# Minibinder mutations against a mannose-6-phosphate isomerase type II C-terminal domain

An arginine stood out at the binding site, a long, positively charged side chain on a strand beside a largely hydrophobic surface. It belonged to a mannose-6-phosphate isomerase type II C-terminal domain-containing protein from unclassified Candidatus Omnitrophota, the target of a 70-residue minibinder.

Target sequence, possibly one domain of the protein: MAEQGERLLNICHRPWGHYEILRKGTGFEVKLLELDPSLRFSLQKHFRRSEKWIVVSGEGIVELGQQKISIKKGSFIDVPIGEIHRVYNTGKVPLVIIEVQIGDYLEEDDIVRFEDDFGRVTPSSPA

Starting binder: NRLMTPIEVIIELIILLAEVTAERGDQEAANLLYRFAALFEDEEGDEEYPYTKEEFRAEMRKEIKEYLNQ

Structures and outcomes alike were computed rather than measured, with each effect drawn from a comparison of predicted interfaces.

At the start, the binder's third helix met that arginine, target Arg23. Its first helix lay across target Leu22, Phe28 and Val100, and its second covered target Lys52, Ile54 and Phe76. Each step mutated the parent sequence, meaning the best design up to that point, and was compared with it.

## Step 1: Glu63Arg

Binder Glu63, in helix 3, formed a salt bridge with target Arg23. With Glu63Arg on the binder, predicted binding was far down against the parent sequence. The complex could not be placed with confidence, so there were no new contacts to interpret. Reversing the charge probably cost an attraction that this design depended on.

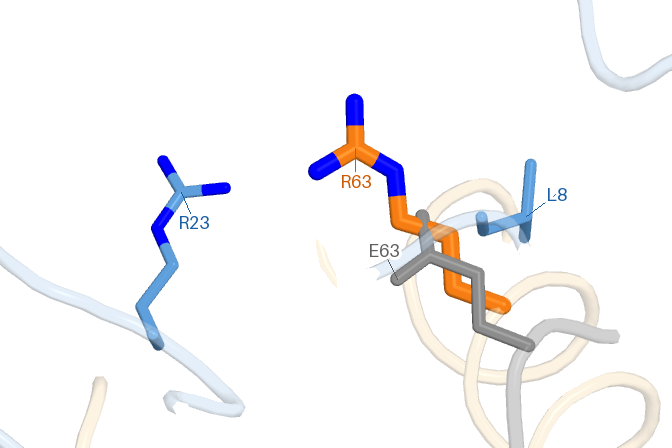
Glu63Arg with target Leu8 and Arg23, showing the old side chain in gray, the new one in orange and target residues in blue. Here and below, any dashes link polar atoms that lie close in one sampled model; the text goes by what most predictions agree on, which may be fewer bonds.

## Step 2: Tyr67Glu

Binder Tyr67, further along helix 3, rested against target Glu20 and Leu32. The binder with Tyr67Glu was predicted to underperform the parent sequence. The glutamate stayed beside target Glu20 but no longer reached target Leu32. Trading an aromatic ring for an acid next to another acid likely cost packing and added repulsion.

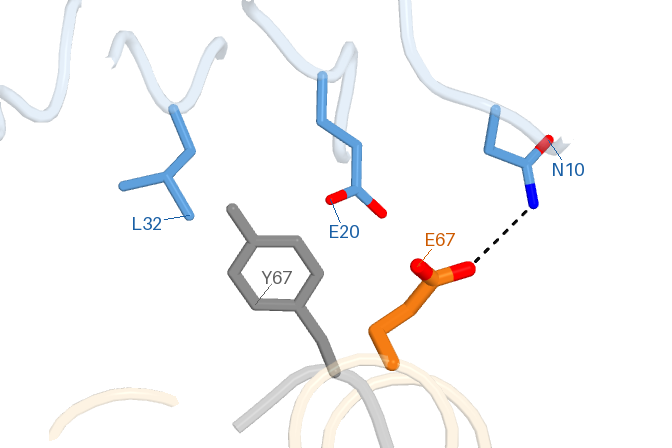
Tyr67Glu with target Asn10, Glu20 and Leu32.

## Step 3: Ala29Arg

Binder Ala29, in helix 2, only grazed target Lys73. Introducing Ala29Arg lowered the computed affinity. The arginine lay against target Val56 and hydrogen-bonded to its backbone, but also brought a positive charge close to target Lys73. Binder Asp26 lost its salt bridge to that lysine, and binder Leu13 lost contact with target Leu22 and Arg23. These costs apparently outweighed the new bond.

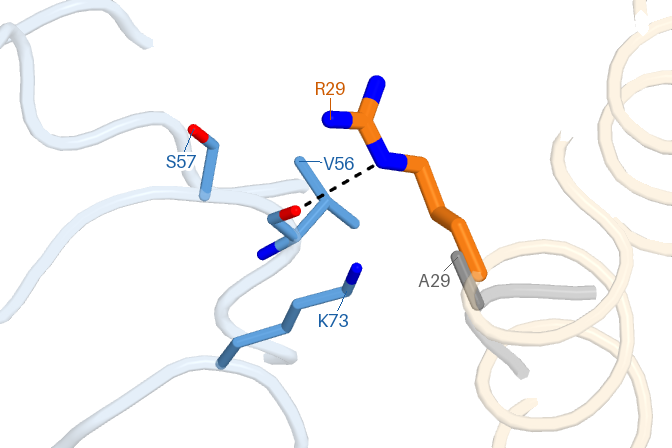
Ala29Arg with target Val56, Ser57 and Lys73.

## Step 4: Phe36Tyr/Glu66Asp

Binder Phe36, in helix 2, nestled among target Lys52, Trp53, Ile54, Phe76 and Val100, while binder Glu66, in helix 3, brushed target Leu8. Phe36Tyr/Glu66Asp seemed to diminish predicted affinity greatly, and no reliable binding arrangement emerged. A hydroxyl may have been costly to bury in such nonpolar surroundings, but neither mutation was tested alone.

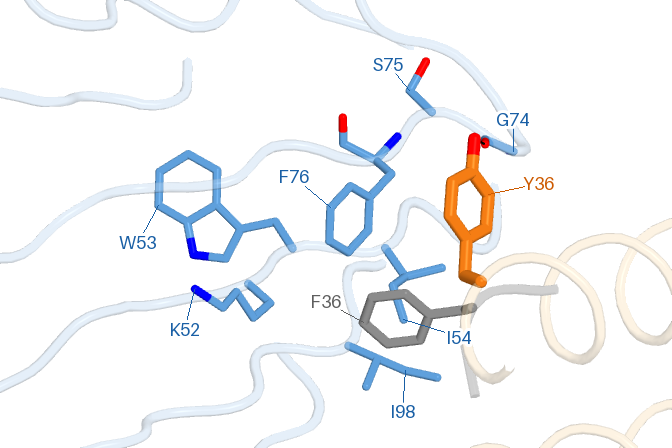
Phe36Tyr with target Lys52, Trp53, Ile54, Phe76 and Ile98.

## Step 5: Glu59Asp

Binder Glu59, in helix 3, made marginal contact with target Arg23. With Glu59Asp on the binder, modelled binding was down against the parent sequence. The shorter aspartate kept both the charge and the marginal contact, so the contacts did not explain the drop.

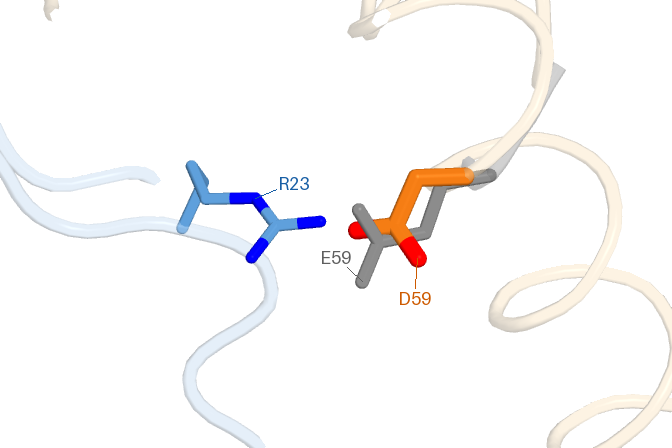
Glu59Asp with target Arg23.

## Step 6: Glu66Tyr

Binder Glu66 scarcely reached target Leu8 from helix 3. The binder with Glu66Tyr underperformed the parent sequence in the prediction. The tyrosine did settle against that leucine, so added contact was no guarantee of improvement. The cause of the loss remained unclear.

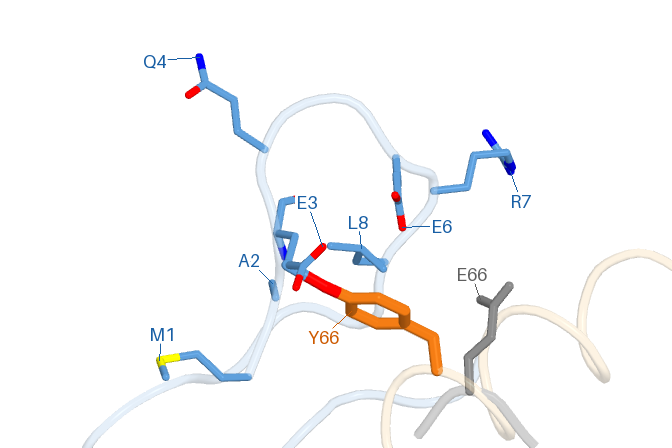
Glu66Tyr with the target's N-terminal residues, including Glu6, Arg7 and Leu8.

## Step 7: Asp26Glu

Binder Asp26, in the loop before helix 2, formed a salt bridge with target Lys73. Introducing Asp26Glu sharply lowered the expected affinity and left the binder's placement uncertain. Since the charge was unchanged, the extra methylene may have disturbed the geometry of the bridge or the shape of the loop.

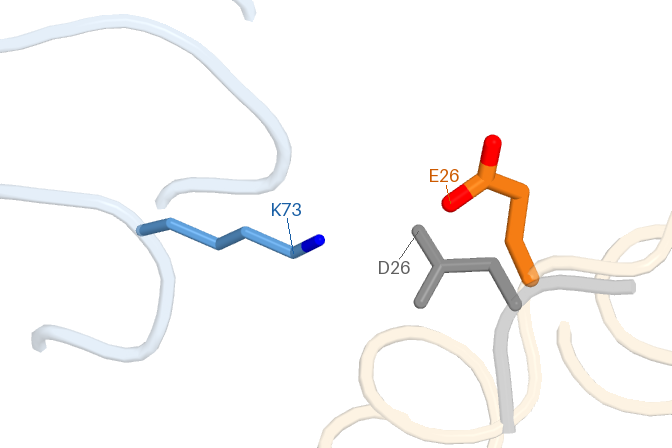
Asp26Glu with target Lys73.

## Step 8: Leu13Val

Binder Leu13, in helix 1, touched target Leu22, Arg23 and Val30. Leu13Val seemed to enhance predicted affinity, and this design became the parent sequence.

Valine kept the same partners, and new packing appeared elsewhere: binder Ile10 on target Val30, binder Leu33 on target Val56, and binder Met60 on target Leu22. Binder Tyr49 gave up its hydrogen bond to target Arg23. A smaller side chain that was still hydrophobic plausibly let the helices sit more snugly on the strands.

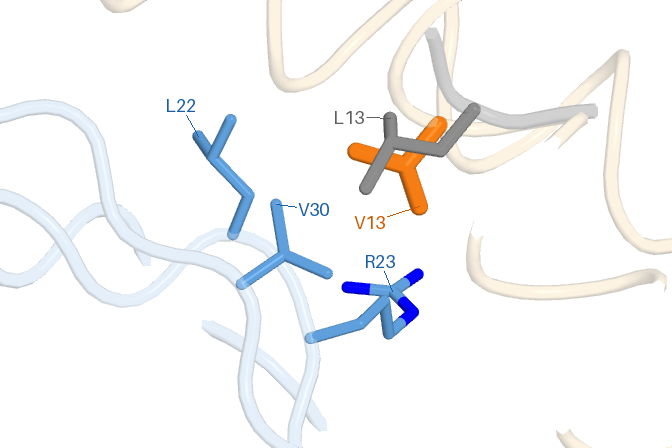
Leu13Val with target Leu22, Arg23 and Val30.

## Step 9: Phe56Tyr

Binder Phe56, in helix 3, leaned on target Arg23. With Phe56Tyr on the binder, computed binding fell far below that of the parent sequence. The tyrosine hardly met the arginine, binder Val9 lost its contact with it, and binder Met60 came away from target Leu22. The added hydroxyl perhaps did not fit, displacing the ring and its neighbours.

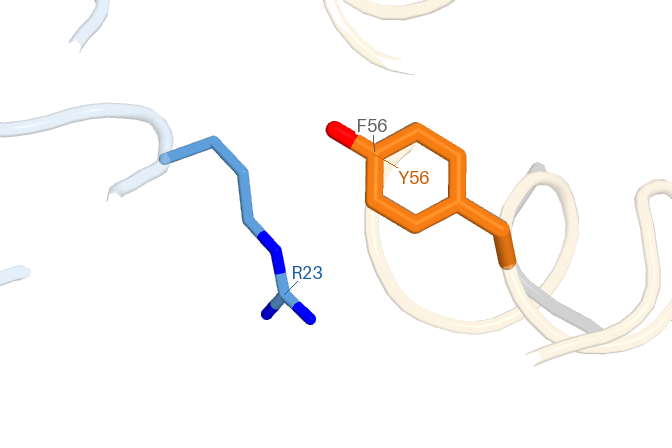
Phe56Tyr with target Arg23.

## Step 10: Ala29Met

In the parent sequence, binder Ala29 of helix 2 just skimmed target Val56 and Lys73. The binder with Ala29Met was predicted to outbind that parent, and the mutation was carried forward with Leu13Val.

Methionine packed against target Ile54, Val56 and Lys73, and binder Leu33 also reached target Ile54. Binder Ile10 and Val13 lost contact with target Val30, as did binder Glu28 with target Lys73. A long, neutral side chain likely filled space that alanine had left empty, without the repulsion that arginine had brought.

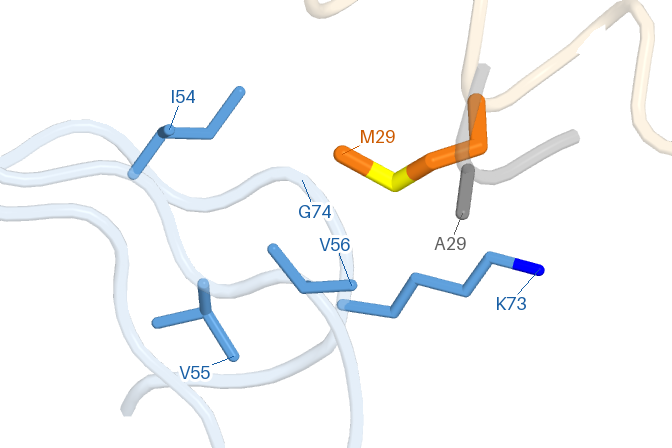
Ala29Met with target Ile54, Val55, Val56, Lys73 and Gly74.

## Step 11: Glu63Arg

Binder Glu63 still formed its salt bridge with target Arg23 in the Leu13Val/Ala29Met background. Introducing Glu63Arg here greatly lowered the predicted affinity.

This time the arginine formed a salt bridge with target Glu20 and hydrogen-bonded to the backbone of target Ile21 and Leu22. Binder Leu17 gained contact with target Leu22, while binder Val13 lost target Arg23. The new polar contacts apparently could not make up for a weaker hold on target Arg23.

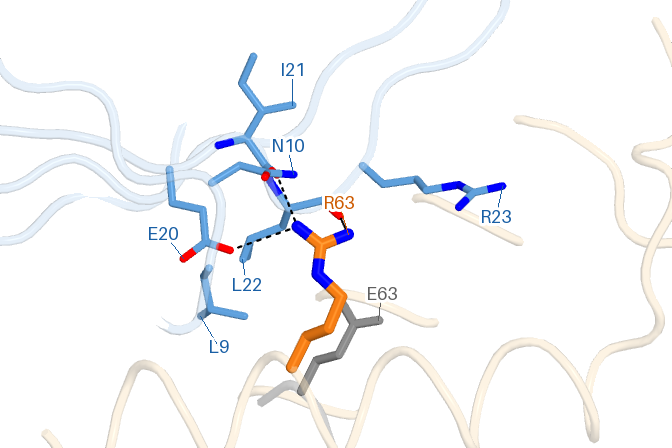
Glu63Arg with target Glu20, Ile21, Leu22 and Arg23.

## Step 12: Ile10Met

Binder Ile10, in helix 1, sat on the hydrophobic patch of target Phe28, Val100 and Ile102. Ile10Met seemed to diminish modelled affinity. Methionine touched the same residues and binder Pro6 gained contact with target Thr26, so the contacts offered no clear reason. The stiffer, branched isoleucine may have fitted the patch better.

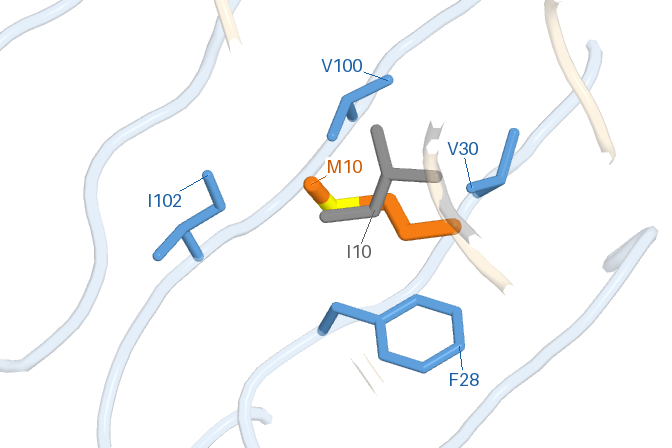
Ile10Met with target Phe28, Val30, Val100 and Ile102.

## Step 13: Tyr49Gln/Met60Gln

Binder Tyr49, in the loop before helix 3, touched target Phe28, and binder Met60, within that helix, lay on target Leu22 and Arg23. With Tyr49Gln/Met60Gln on the binder, predicted binding was about flat, and the parent sequence was retained.

Binder Gln49 stayed against target Phe28, binder Gln60 exchanged packing for a hydrogen bond to target Arg23, and binder Leu17 picked up target Leu22. Both mutations could have been neutral, or their effects could have cancelled.

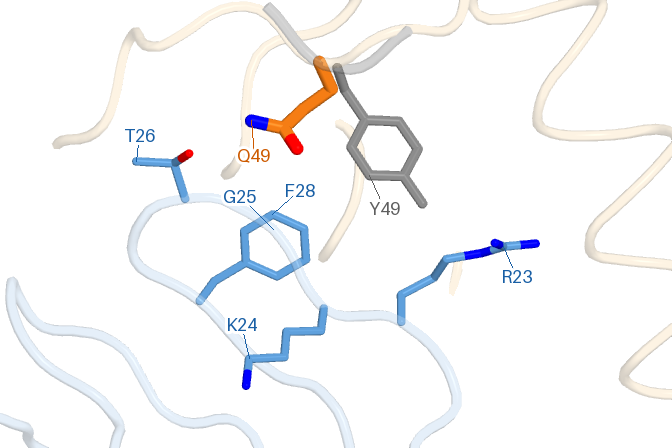
Tyr49Gln with target Arg23, Lys24, Gly25, Thr26 and Phe28.

## Step 14: Pro6Lys/Tyr49Gln

Binder Pro6, in helix 1, and the binder's loop residue Tyr49 both rested on target Phe28. The binder with Pro6Lys/Tyr49Gln was computed to outbind the parent sequence, and both mutations were carried forward.

Binder Lys6 spanned target Gly27 and Phe28. Binder Gln49 touched target Thr26 and Phe28 and hydrogen-bonded to the threonine's backbone. Elsewhere, binder Glu43 gained a salt bridge to target Lys52, binder Tyr51 a hydrogen bond to target Arg23, and binder Leu17 contact with target Leu22. Binder Val9 and Val13 lost target Arg23, and the latter also lost target Leu22.

A better fit around the target's loop, together with the new polar contacts, probably accounted for the gain. Neither mutation was isolated, so the credit belonged to the pair.

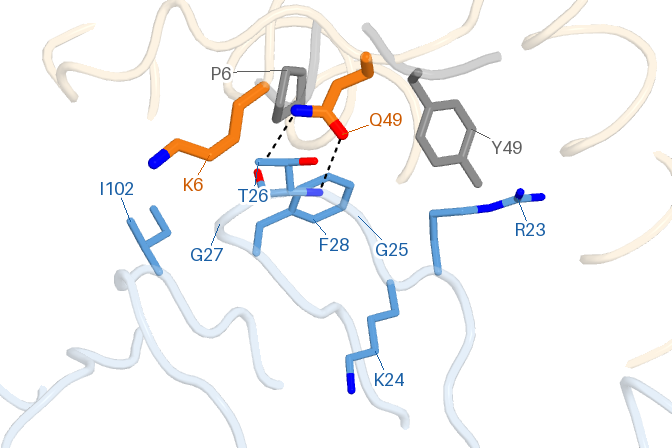
Pro6Lys/Tyr49Gln with target Arg23, Thr26, Gly27, Phe28 and Ile102.

## Step 15: Arg35Lys/Glu63Arg

Binder Arg35, in helix 2, lay against target Phe76. Binder Glu63 had a salt bridge to target Arg23 and a backbone hydrogen bond with target Arg7. Introducing Arg35Lys/Glu63Arg kept the predicted affinity about the same, and the pair was not adopted.

Binder Lys35 preserved the contact with target Phe76. Binder Arg63 sat near the like charge of target Arg23, but binder Glu59 now formed a salt bridge with that target residue and binder Tyr51 packed against it. This substitute support may explain why a previously damaging reversal was tolerated, although a contribution from Arg35Lys could not be excluded.

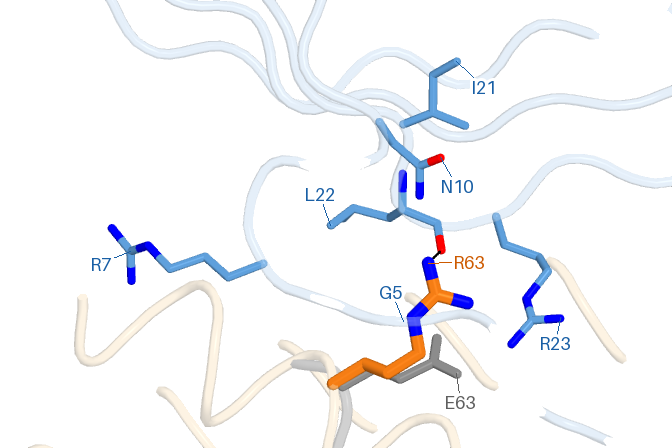
Glu63Arg with target Arg7, Asn10, Ile21, Leu22 and Arg23.

## Step 16: Lys6Phe/Leu39Phe

Binder Lys6, in helix 1, contacted target Gly27 and Phe28, and binder Leu39, in helix 2, contacted target Phe76. Lys6Phe/Leu39Phe seemed to diminish computed affinity.

Binder Phe6 lay on target Phe28 and Ile102, and binder Phe39 met target Lys52 instead of Phe76. Binder Arg35 also lost target Phe76, and binder Gln49 no longer packed against target Thr26. The bulky rings may have disrupted the existing fit, though their separate effects were unknown.

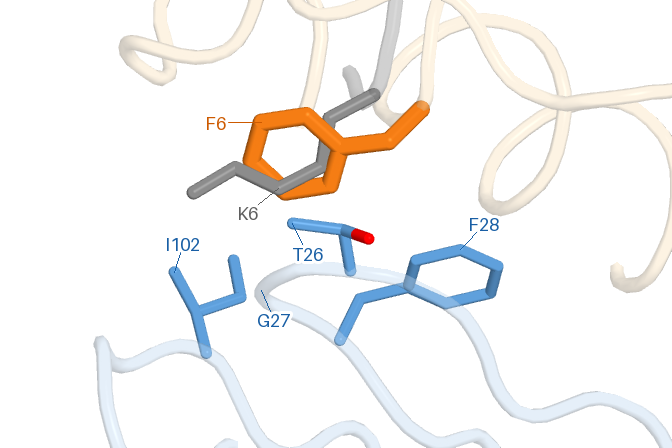
Lys6Phe with target Thr26, Gly27, Phe28 and Ile102.

## Step 17: Glu47Pro

Binder Glu47, in the loop between helices 2 and 3, lightly brushed target Thr26. With Glu47Pro on the binder, predicted binding was down against the parent sequence. Proline made fuller contact with the threonine, which did not account for the loss. Its ring may have restricted the loop unfavorably.

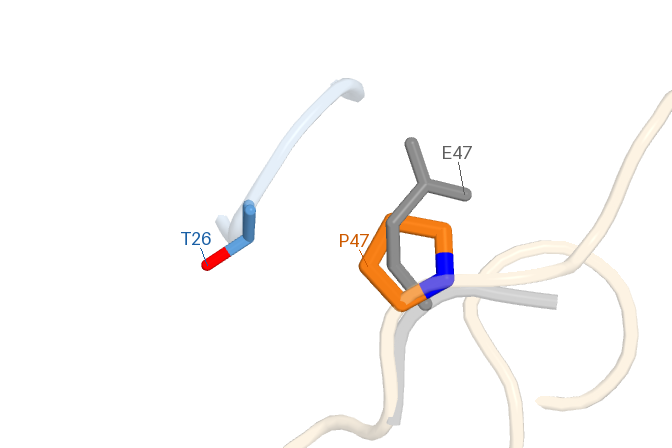
Glu47Pro with target Thr26.

## Pro6Lys/Leu13Val/Ala29Met/Tyr49Gln

The best design was the one from step 14. It was predicted to bind far better than the start, and its interface was modelled with confidence.

Final binder: NRLMTKIEVIIEVIILLAEVTAERGDQEMANLLYRFAALFEDEEGDEEQPYTKEEFRAEMRKEIKEYLNQ

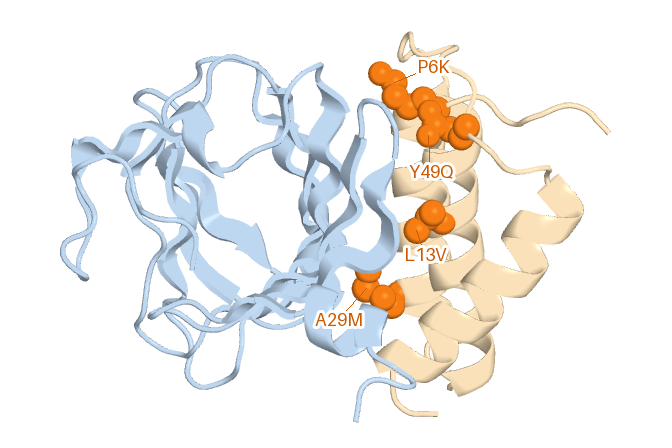
The final complex, with the target in pale blue, the binder in pale orange and the side chains of Pro6Lys/Leu13Val/Ala29Met/Tyr49Gln as orange spheres.

## What the predictions favored

The predictions favored a closely fitted hydrophobic centre, with binder Ile10, Phe36 and Phe40 covering target Phe28, Ile54, Phe76, Val100 and Ile102. The preferred size varied by position: a compact valine at binder position 13, and a long, neutral methionine at position 29 to reach target Ile54 and Val56.

Around that centre, they favored acids facing the target's basic residues: binder Asp26 with target Lys73, binder Glu43 with target Lys52, and binder Glu63 with target Arg23. That arginine was best served by binder Phe56 plus an acidic partner, a role binder Glu59 appeared able to take over in one background. Binder Lys6 and Gln49 together suited the target's stretch from Thr26 to Phe28.

The predictions argued against a positive charge beside target Lys73, an acid beside target Glu20, or leaving target Arg23 without a salt bridge. They also disfavored tyrosine at binder positions 56, 66 and possibly 36, proline at 47, and phenylalanines at 6 and 39 together. Even the conservative binder mutations Asp26Glu, Glu59Asp and Ile10Met lowered predicted affinity, suggesting that length and shape mattered alongside charge and hydrophobicity.